Client: The target is an HTH deoR-type domain-containing protein, possibly just one domain of it: MAVDFYKDRFTEENLKKSGLNERQIKAVIYVKEKRKITNRDYQKEFSVSRQTATRDLTELVEKKLFKLQGTGKRDISYLLRAEQMRHK

The starting design is an antibody Fv: VH: QVQLVQSGAEVKKPGSSVKVSCKASGGTFSDLAISWVRQAPGQGLEWMGGINPESGSTNYAQKFQGRVTITADESTSTAYMELSSLRSEDTAVYYCARTYIMGVDDDEDVWGQGTTVTVSS VL: QSVLTQPPSVSEAPRQRVTISCSGSSSNIDMILFNWYQQLPGKAPKLLIYYNNDRPSGVSDRFSGSKSGTSASLAISGLQSEDEADYYCAALDLGTSSVVFGGGTQLTVL

Co-folded model of the target and the binder:
């Protein structure tokens, strides 16, 4: 199941091994519960600037923990990314 | 697999408008954004804007803001791009595409065949 | 002038490896998630790489992407005559919620 699959990747122990900072770890936990986070949510939740939120969220996407949602909209959401086998 | 079929070539006079259609078939119309990308002869690709067909939300490149209108009709699985106040510089091939950006997690890269719009000087 | 700068052309011999660069402004942290497109003569573009380094189903592993800072690179190994095409990078600008294409690179296989 897709939900069961990415829950295993998103334990606090596994997240600590990924080189994430404390905000980023908490952000993953936040999205496990709330299903999504926006840049504005991140700023409010962690009391950081837009630029810091962008850097943290972008790193989560580049580490394949988050994916973007919201095409054609001004506010982009970040969701957990299910692990997918790369095409061979 | 989704296919995108665009309306036919258009020849227009400066100052007029053109409306290009993009009909989706063989898949789900509302899953991913539809983008419009143009290419002038011998030039590169230029993103014009896009629409989320489910919500109707649009976003436009600043260059085209005020001249482009992108719409979608979910009941006919068709997206439209209208460009007004045409100039000779608008002569290009216009593509619709379900590719890109914030929704590509799995292999949804589909482009229309392109629509040639010629604006006579 | 594109905000993403690509070399106008590159060339390399068959079976060799070529790299195409895509340079964005180092000050624009909102420019993220580089894609690469191949455009064969007379055809619509085709996605090769998304999210900096992911390949869609059906794209050969001869194509690989990478990102370093605000710049991206496409590598093509084992060059074949069928690889002769124009290649475009594209990125999402979160600040404007818009897509930016590079100017394109013409690849010749000699």

Consultant: Every structure and binding effect here is a computed prediction, not a measurement.

Client: Take H:Ser57 to Thr, numbering sequentially along each chain and leaving target residues unprefixed. This CDR-H2 serine grazes Lys73. Would the candidate be stronger or weaker?

Consultant: Neither; it is predicted to be equivalent, so the starting design stays. Threonine rests against Gly72, but an extra methyl beside this target loop seems to add little.

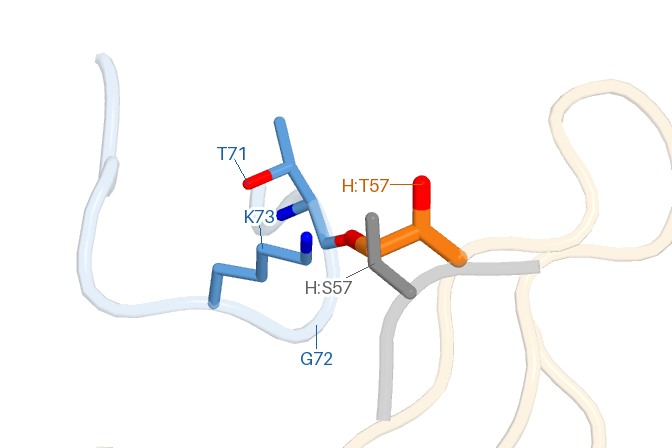
H:Ser57 to Thr near Thr71, Gly72 and Lys73, with the old side chain gray, the new one orange and target residues blue. Only one of the repeated predictions is pictured each time, with dashes for its possible hydrogen bonds; a bond that most other predictions lack is treated as absent in the text.

Client: H:Asn59, also in CDR-H2, lies against Gly72. If we introduced H:Asn59 to Tyr, should we expect improvement?

Consultant: No, expect no meaningful change, and we keep asparagine. Tyrosine only brushes Gly72, and the binder shifts, losing the L:Asn53 hydrogen bond to Lys64 and the L:Asp54 salt bridge to Arg81. The contacts don't explain why this costs so little.

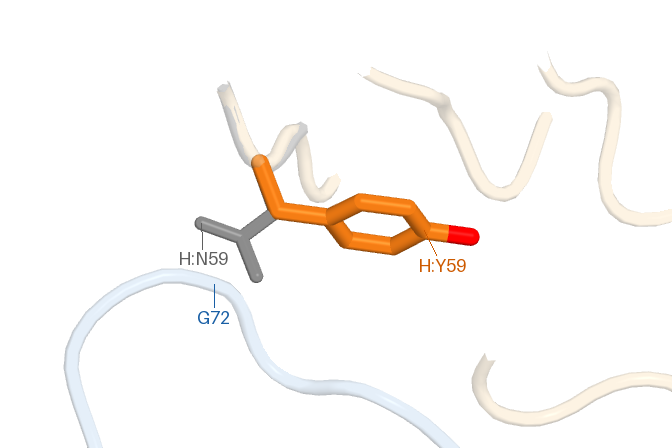
H:Asn59 to Tyr beside Gly72, with the old binder laid onto the new pose.

Client: Back at the serine grazing Lys73, tell me whether H:Ser57 to Asn affects binding.

Consultant: It doesn't appear to in the model, so serine stays. Asparagine just reaches Thr71, and its amide apparently finds no steady partner.

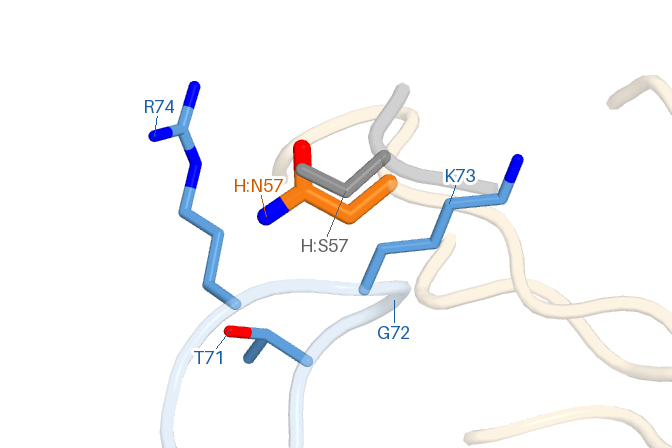
H:Ser57 to Asn near Thr71, Gly72, Lys73 and Arg74.

Client: In CDR-L2, L:Asn53 hydrogen-bonds to Lys64. After L:Asn53 to Pro, does the binder bind more or less avidly?

Consultant: Less avidly, the prediction suggests, and we drop the replacement. No reliable pose emerges. Proline cannot offer that side-chain hydrogen bond and may also distort the loop.

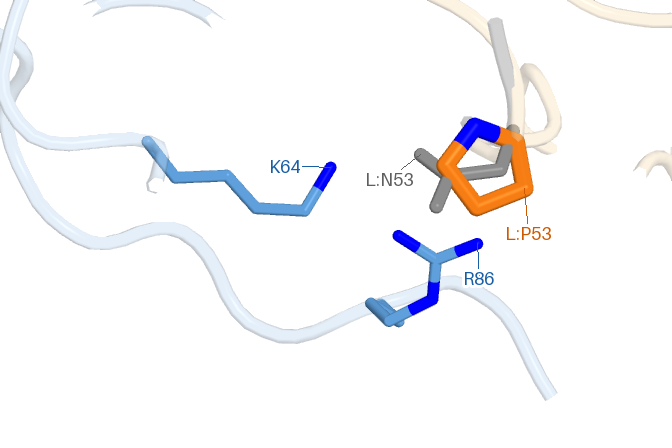
L:Asn53 to Pro near Lys64 and Arg86, laid onto the earlier design's pose.

Client: L:Asp30 in CDR-L1 forms a salt bridge with Arg50, while L:Leu94 in CDR-L3 skims Thr54, Ile76 and Tyr78. What is the net effect of L:Asp30 to Tyr with L:Leu94 to Ile?

Consultant: No net effect is predicted, and neither is kept. Tyrosine lies against Arg50 and Thr54, while isoleucine still makes only glancing contacts. Ring packing may make up for the salt bridge, though the pairing hides their separate effects.

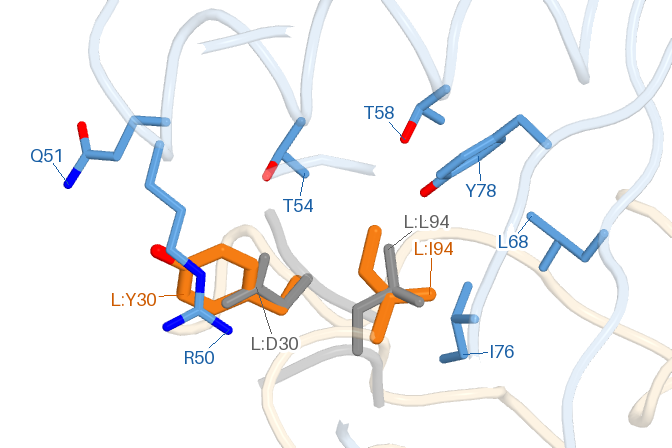
L:Asp30 to Tyr and L:Leu94 to Ile among Arg50, Thr54, Leu68, Ile76 and Tyr78.

Client: L:Tyr51 in CDR-L2 rests on Val61. Is binding enhanced by L:Tyr51 to Arg?

Consultant: No, it is predicted to diminish, so tyrosine stays. The complex cannot be placed with confidence. A ring probably suits the nonpolar valine better than a positive charge, especially with Lys64, Lys67 and Arg81 nearby.

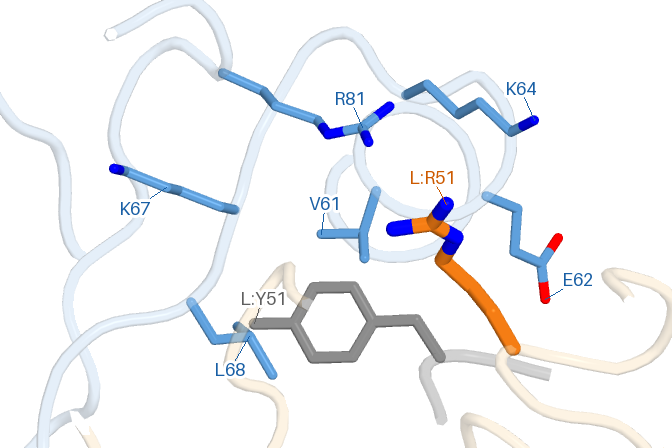
L:Tyr51 to Arg near Val61, Lys64, Lys67 and Arg81.

Client: H:Met102 in CDR-H3 packs against Thr71. Would H:Met102 to Trp make a stronger or weaker candidate?

Consultant: Neither; the model rates it about equal, and we leave it out. Tryptophan skims Gly70, Gly72 and Ile76 without settling, so bulk alone seems insufficient.

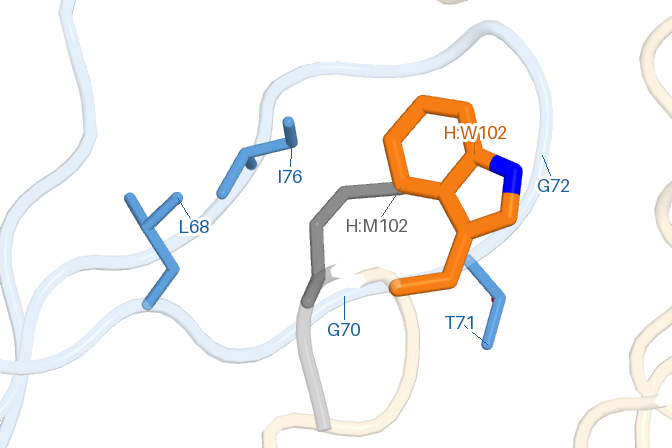
H:Met102 to Trp near Gly70, Thr71, Gly72 and Ile76.

Client: L:Ser97 in CDR-L3 lightly touches Lys73 and Arg74. With L:Ser97 to Pro, should we expect improvement?

Consultant: Yes, improvement is expected, and this becomes the best design so far. Proline packs against Lys73 and Ile76. H:Asn59 now presses on Thr71 and hydrogen-bonds to its backbone, although the salt bridge from H:Asp105 to Lys67 goes. The ring probably stiffens CDR-L3 while giving the target loop a nonpolar surface to lean on.

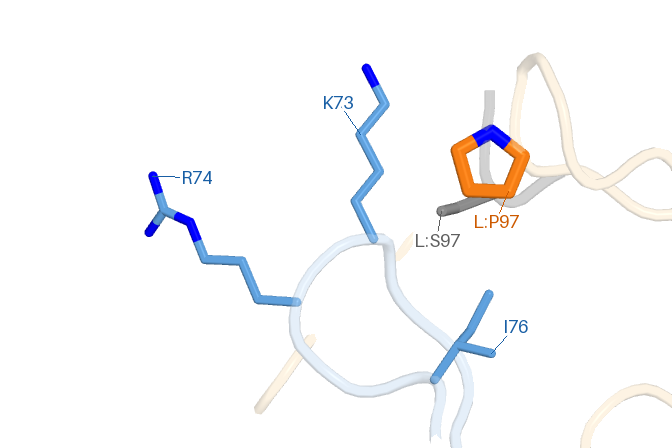
L:Ser97 to Pro beside Lys73, Arg74 and Ile76.

Client: L:Leu33 in CDR-L1 sits on Val61 and Leu68, and L:Asn53 bonds to Lys64. Tell me whether L:Leu33 to Phe with L:Asn53 to Val affects binding.

Consultant: It seems to: predicted binding weakens, and both are dropped. Phenylalanine keeps leucine's partners and adds Thr58, but valine makes no lasting contact. The salt bridge from L:Lys67 to Glu62 disappears, as does packing by H:Met102 on Ile76 and L:Pro97 on Lys73. Losing asparagine's bond would fit the proline result at L:53, but either replacement could be responsible.

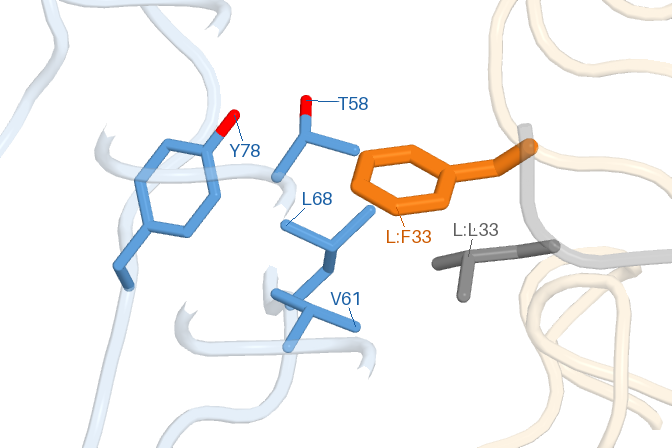
L:Leu33 to Phe among Thr58, Val61, Leu68 and Tyr78.

Client: L:Met31 in CDR-L1 has no steady hold on the target. After L:Met31 to Asn, is binding more or less avid?

Consultant: Far more avid, by prediction, making this the best design so far. Asparagine packs against Thr54 on the target's helix. Elsewhere, H:Ala33 meets Gly70 and Thr71, and H:Ser55 hydrogen-bonds to Asp75. Some packing is lost: H:Asn59 on Thr71, L:Ile32 on Thr58 and L:Leu33 on Leu68. A polar side chain may suit this polar stretch of helix and help both chains settle.

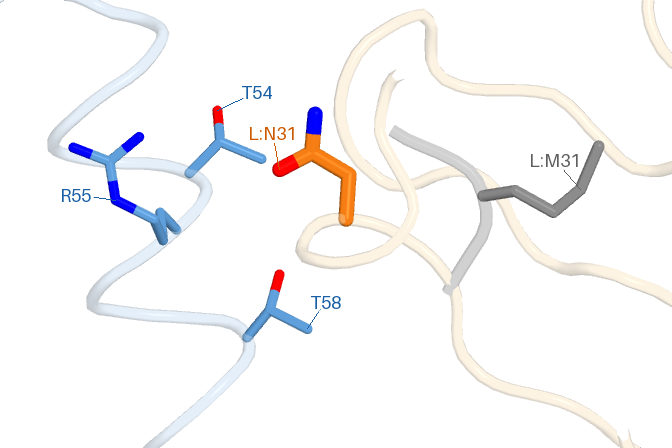
L:Met31 to Asn near Thr54, Arg55 and Thr58, with the old binder laid onto the new pose.

Client: Now H:Ala33 in CDR-H1 lies on Gly70 and Thr71, H:Ser57 skims Gly72 through Asp75, and H:Met102 lacks a steady contact. What is the net effect of H:Ala33 to Val, H:Ser57 to Ala and H:Met102 to Phe?

Consultant: A predicted net gain, so all three enter the best design so far. Valine keeps alanine's partners, and the new alanine rests on Asp75. H:Phe102 packs against Thr71 and Ile76, its backbone hydrogen-bonding to that of Gly70. H:Asn59 trades Lys73 for Thr71 and L:Pro97 gains Gly72, while hydrogen bonds from H:Thr58 to Lys73 and L:Tyr50 to Gln84 go. A closer nonpolar fit around the loop is a plausible cause, but no single replacement can take the credit.

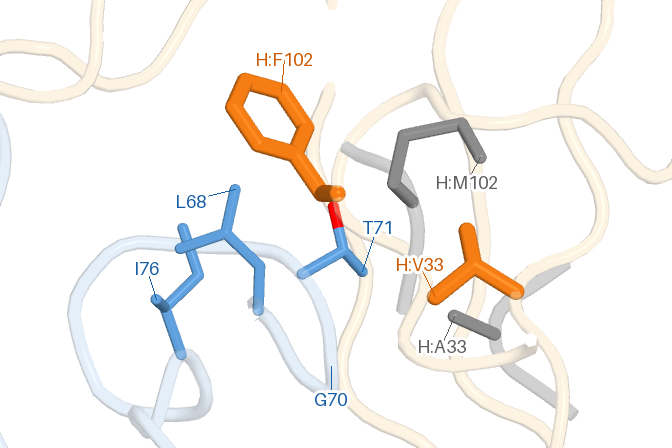
H:Met102 to Phe and H:Ala33 to Val near Leu68, Gly70, Thr71 and Ile76.

Client: The backbone of L:Gly95 in CDR-L3 hydrogen-bonds to Arg50. Is binding enhanced by L:Gly95 to Ser?

Consultant: No, it is predicted to fall sharply, so glycine stays. The Arg50 bond survives and H:Asn59 gains one to the Thr71 backbone, but H:Asn52 stops packing on Gly70 and Asp75. The local contacts don't explain so large a loss; perhaps CDR-L3 needs a backbone shape that favors glycine.

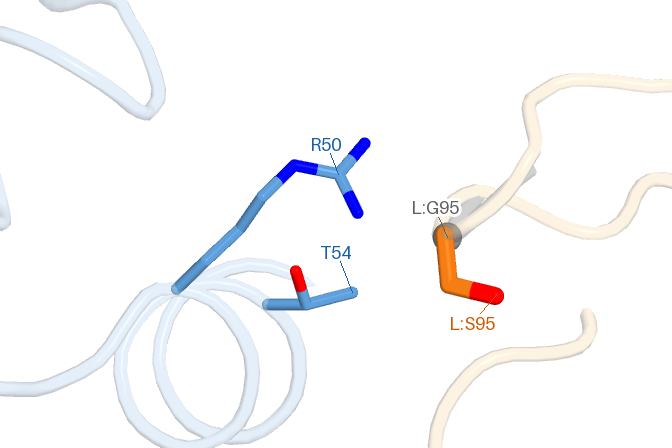
L:Gly95 to Ser near Arg50 and Thr54.

Client: H:Phe102 holds Gly70, Thr71 and Ile76, H:Val104 pairs backbone to backbone with Leu68, and L:Asn52 in CDR-L2 hydrogen-bonds to Glu62. Would H:Phe102 to Leu, H:Val104 to Ile and L:Asn52 to Ser make a stronger or weaker candidate?

Consultant: Much weaker, the model suggests, and none is kept. Leucine and serine only brush the old partners, while isoleucine packs on Gln69 without the Leu68 bond. H:Asn59 and L:Tyr51 gain bonds to the target's backbone, but H:Asn52 and H:Asn59 lose packing along its loop. Loosening several holds at once probably outweighs the gains.

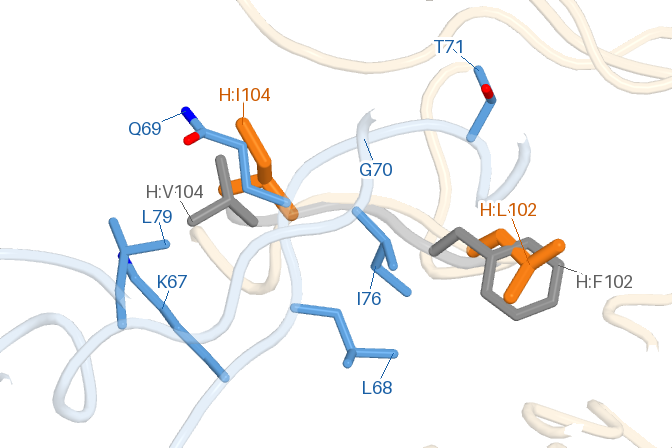
H:Phe102 to Leu and H:Val104 to Ile near Leu68, Gln69, Gly70, Thr71 and Ile76.

Client: H:Gly50 in CDR-H2 grazes Thr71, L:Leu33 now covers Thr58, Val61 and Glu62, and L:Asn52 bonds to Glu62. Should we expect improvement from H:Gly50 to Pro, L:Leu33 to Lys and L:Asn52 to Gly?

Consultant: No, expect a steep decline; all are discarded. There is no trustworthy pose to inspect. Proline might disturb the heavy chain's fold, lysine brings charge to Val61, and glycine cannot supply the side-chain bond to Glu62. Any of these could contribute.

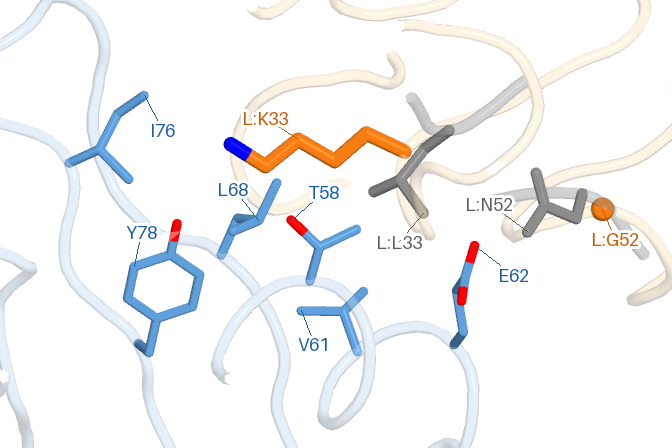
L:Leu33 to Lys and L:Asn52 to Gly near Thr58, Val61, Glu62 and Leu68, laid onto the earlier design's pose.

Client: H:Val104 has its backbone bond with Leu68, and L:Asn31 rests on Thr54. Tell me whether H:Val104 to Gly with L:Asn31 to His affects binding.

Consultant: It seems to: predicted binding improves, and the pair joins the best design so far. Glycine is left just brushing Leu68. Histidine spreads across Gln51, Thr54 and Arg55 and hydrogen-bonds to the Gln51 backbone. Its polar ring looks well matched to the helix, though glycine could also help by relaxing CDR-H3.

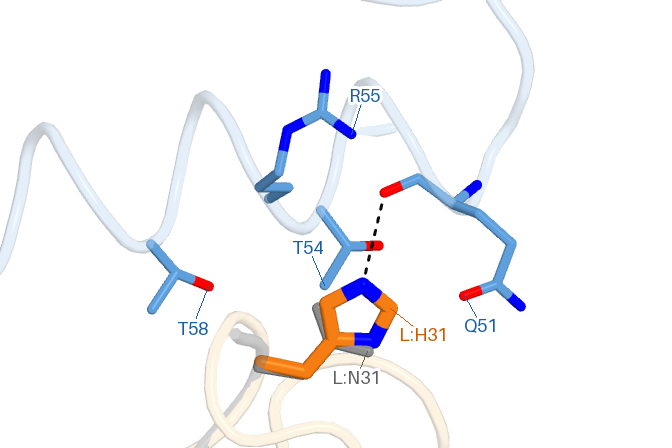
L:Asn31 to His beside Gln51, Thr54, Arg55 and Thr58.

Client: L:Asp30 now leans on Arg55. After L:Asp30 to Ser, is binding more or less avid?

Consultant: Apparently neither; modelled binding looks unchanged, and aspartate stays. Serine makes the same contact. Together with the tyrosine candidate, this suggests the negative charge is dispensable.

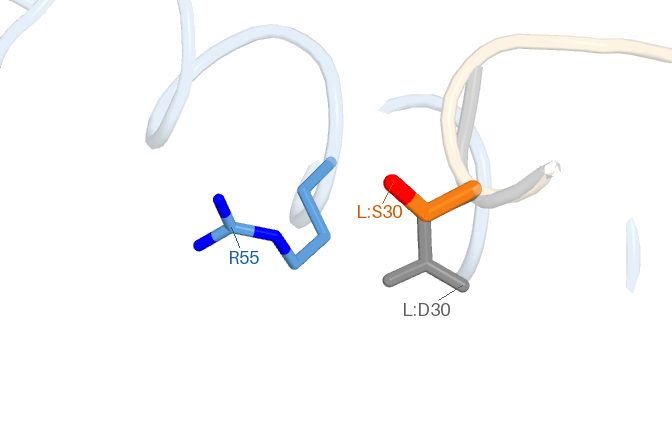
L:Asp30 to Ser beside Arg55.

Client: L:Ile32 in CDR-L1 lightly touches Thr58 and Glu62. What is the net effect of L:Ile32 to Pro?

Consultant: A large predicted loss, so isoleucine stays. No dependable pose is found. Such faint contacts hardly account for that; more likely, proline bends the backbone that positions L:His31 and L:Leu33.

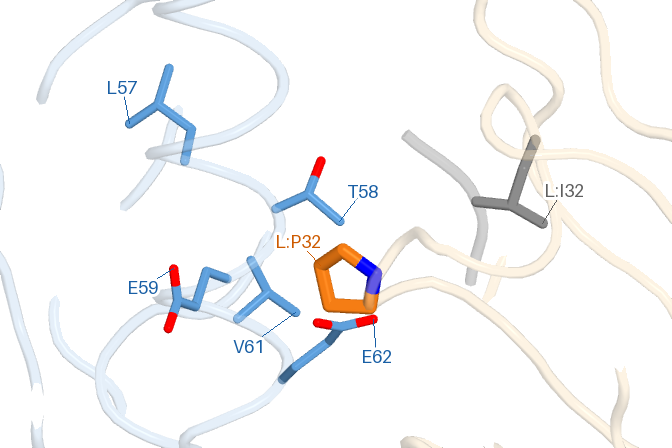
L:Ile32 to Pro near Thr58, Val61 and Glu62, laid onto the earlier design's pose.

Client: Which design comes out best overall?

Consultant: The one carrying H:Ala33 to Val, H:Ser57 to Ala, H:Met102 to Phe, H:Val104 to Gly, L:Met31 to His and L:Ser97 to Pro. It is predicted to bind far better than the start, with a confidently modelled interface: VH: QVQLVQSGAEVKKPGSSVKVSCKASGGTFSDLVISWVRQAPGQGLEWMGGINPESGATNYAQKFQGRVTITADESTSTAYMELSSLRSEDTAVYYCARTYIFGGDDDEDVWGQGTTVTVSS VL: QSVLTQPPSVSEAPRQRVTISCSGSSSNIDHILFNWYQQLPGKAPKLLIYYNNDRPSGVSDRFSGSKSGTSASLAISGLQSEDEADYYCAALDLGTPSVVFGGGTQLTVL

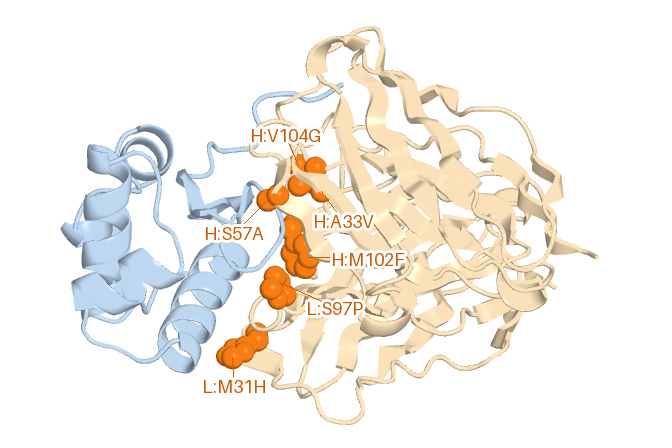
The final complex, with the target pale blue, the binder pale orange and side chains that differ from the start as orange spheres.

Client: So what does this target want from a binder?

Consultant: Along its helix, the predictions favor a polar residue at L:31, such as histidine against Gln51, Thr54 and Arg55. Around Thr58, Val61 and Leu68, they favor hydrophobic cover from L:Leu33, L:Tyr51 and L:Leu94. The charged rim is met by complementary partners: L:Asn52 and L:Lys67 for Glu62, L:Asn53 and L:Asp54 for Lys64, L:Asp54 and L:Tyr50 for Arg81, and H:Asp105 for Lys67.

On the loop from Gly70 to Ile76, they favor close nonpolar packing from L:Pro97 and, as a group, H:Val33, H:Ala57 and H:Phe102. H:Asn59 also rests there, while H:Asn52 and H:Ser55 hydrogen-bond to Asp75.

L:30 and H:57 appear tolerant. The predictions argue for keeping L:Gly95, and against proline at L:32 or L:53 and arginine at L:51. Less certainly, since those replacements come in groups, they discourage lysine at L:33 and giving up L:Asn52.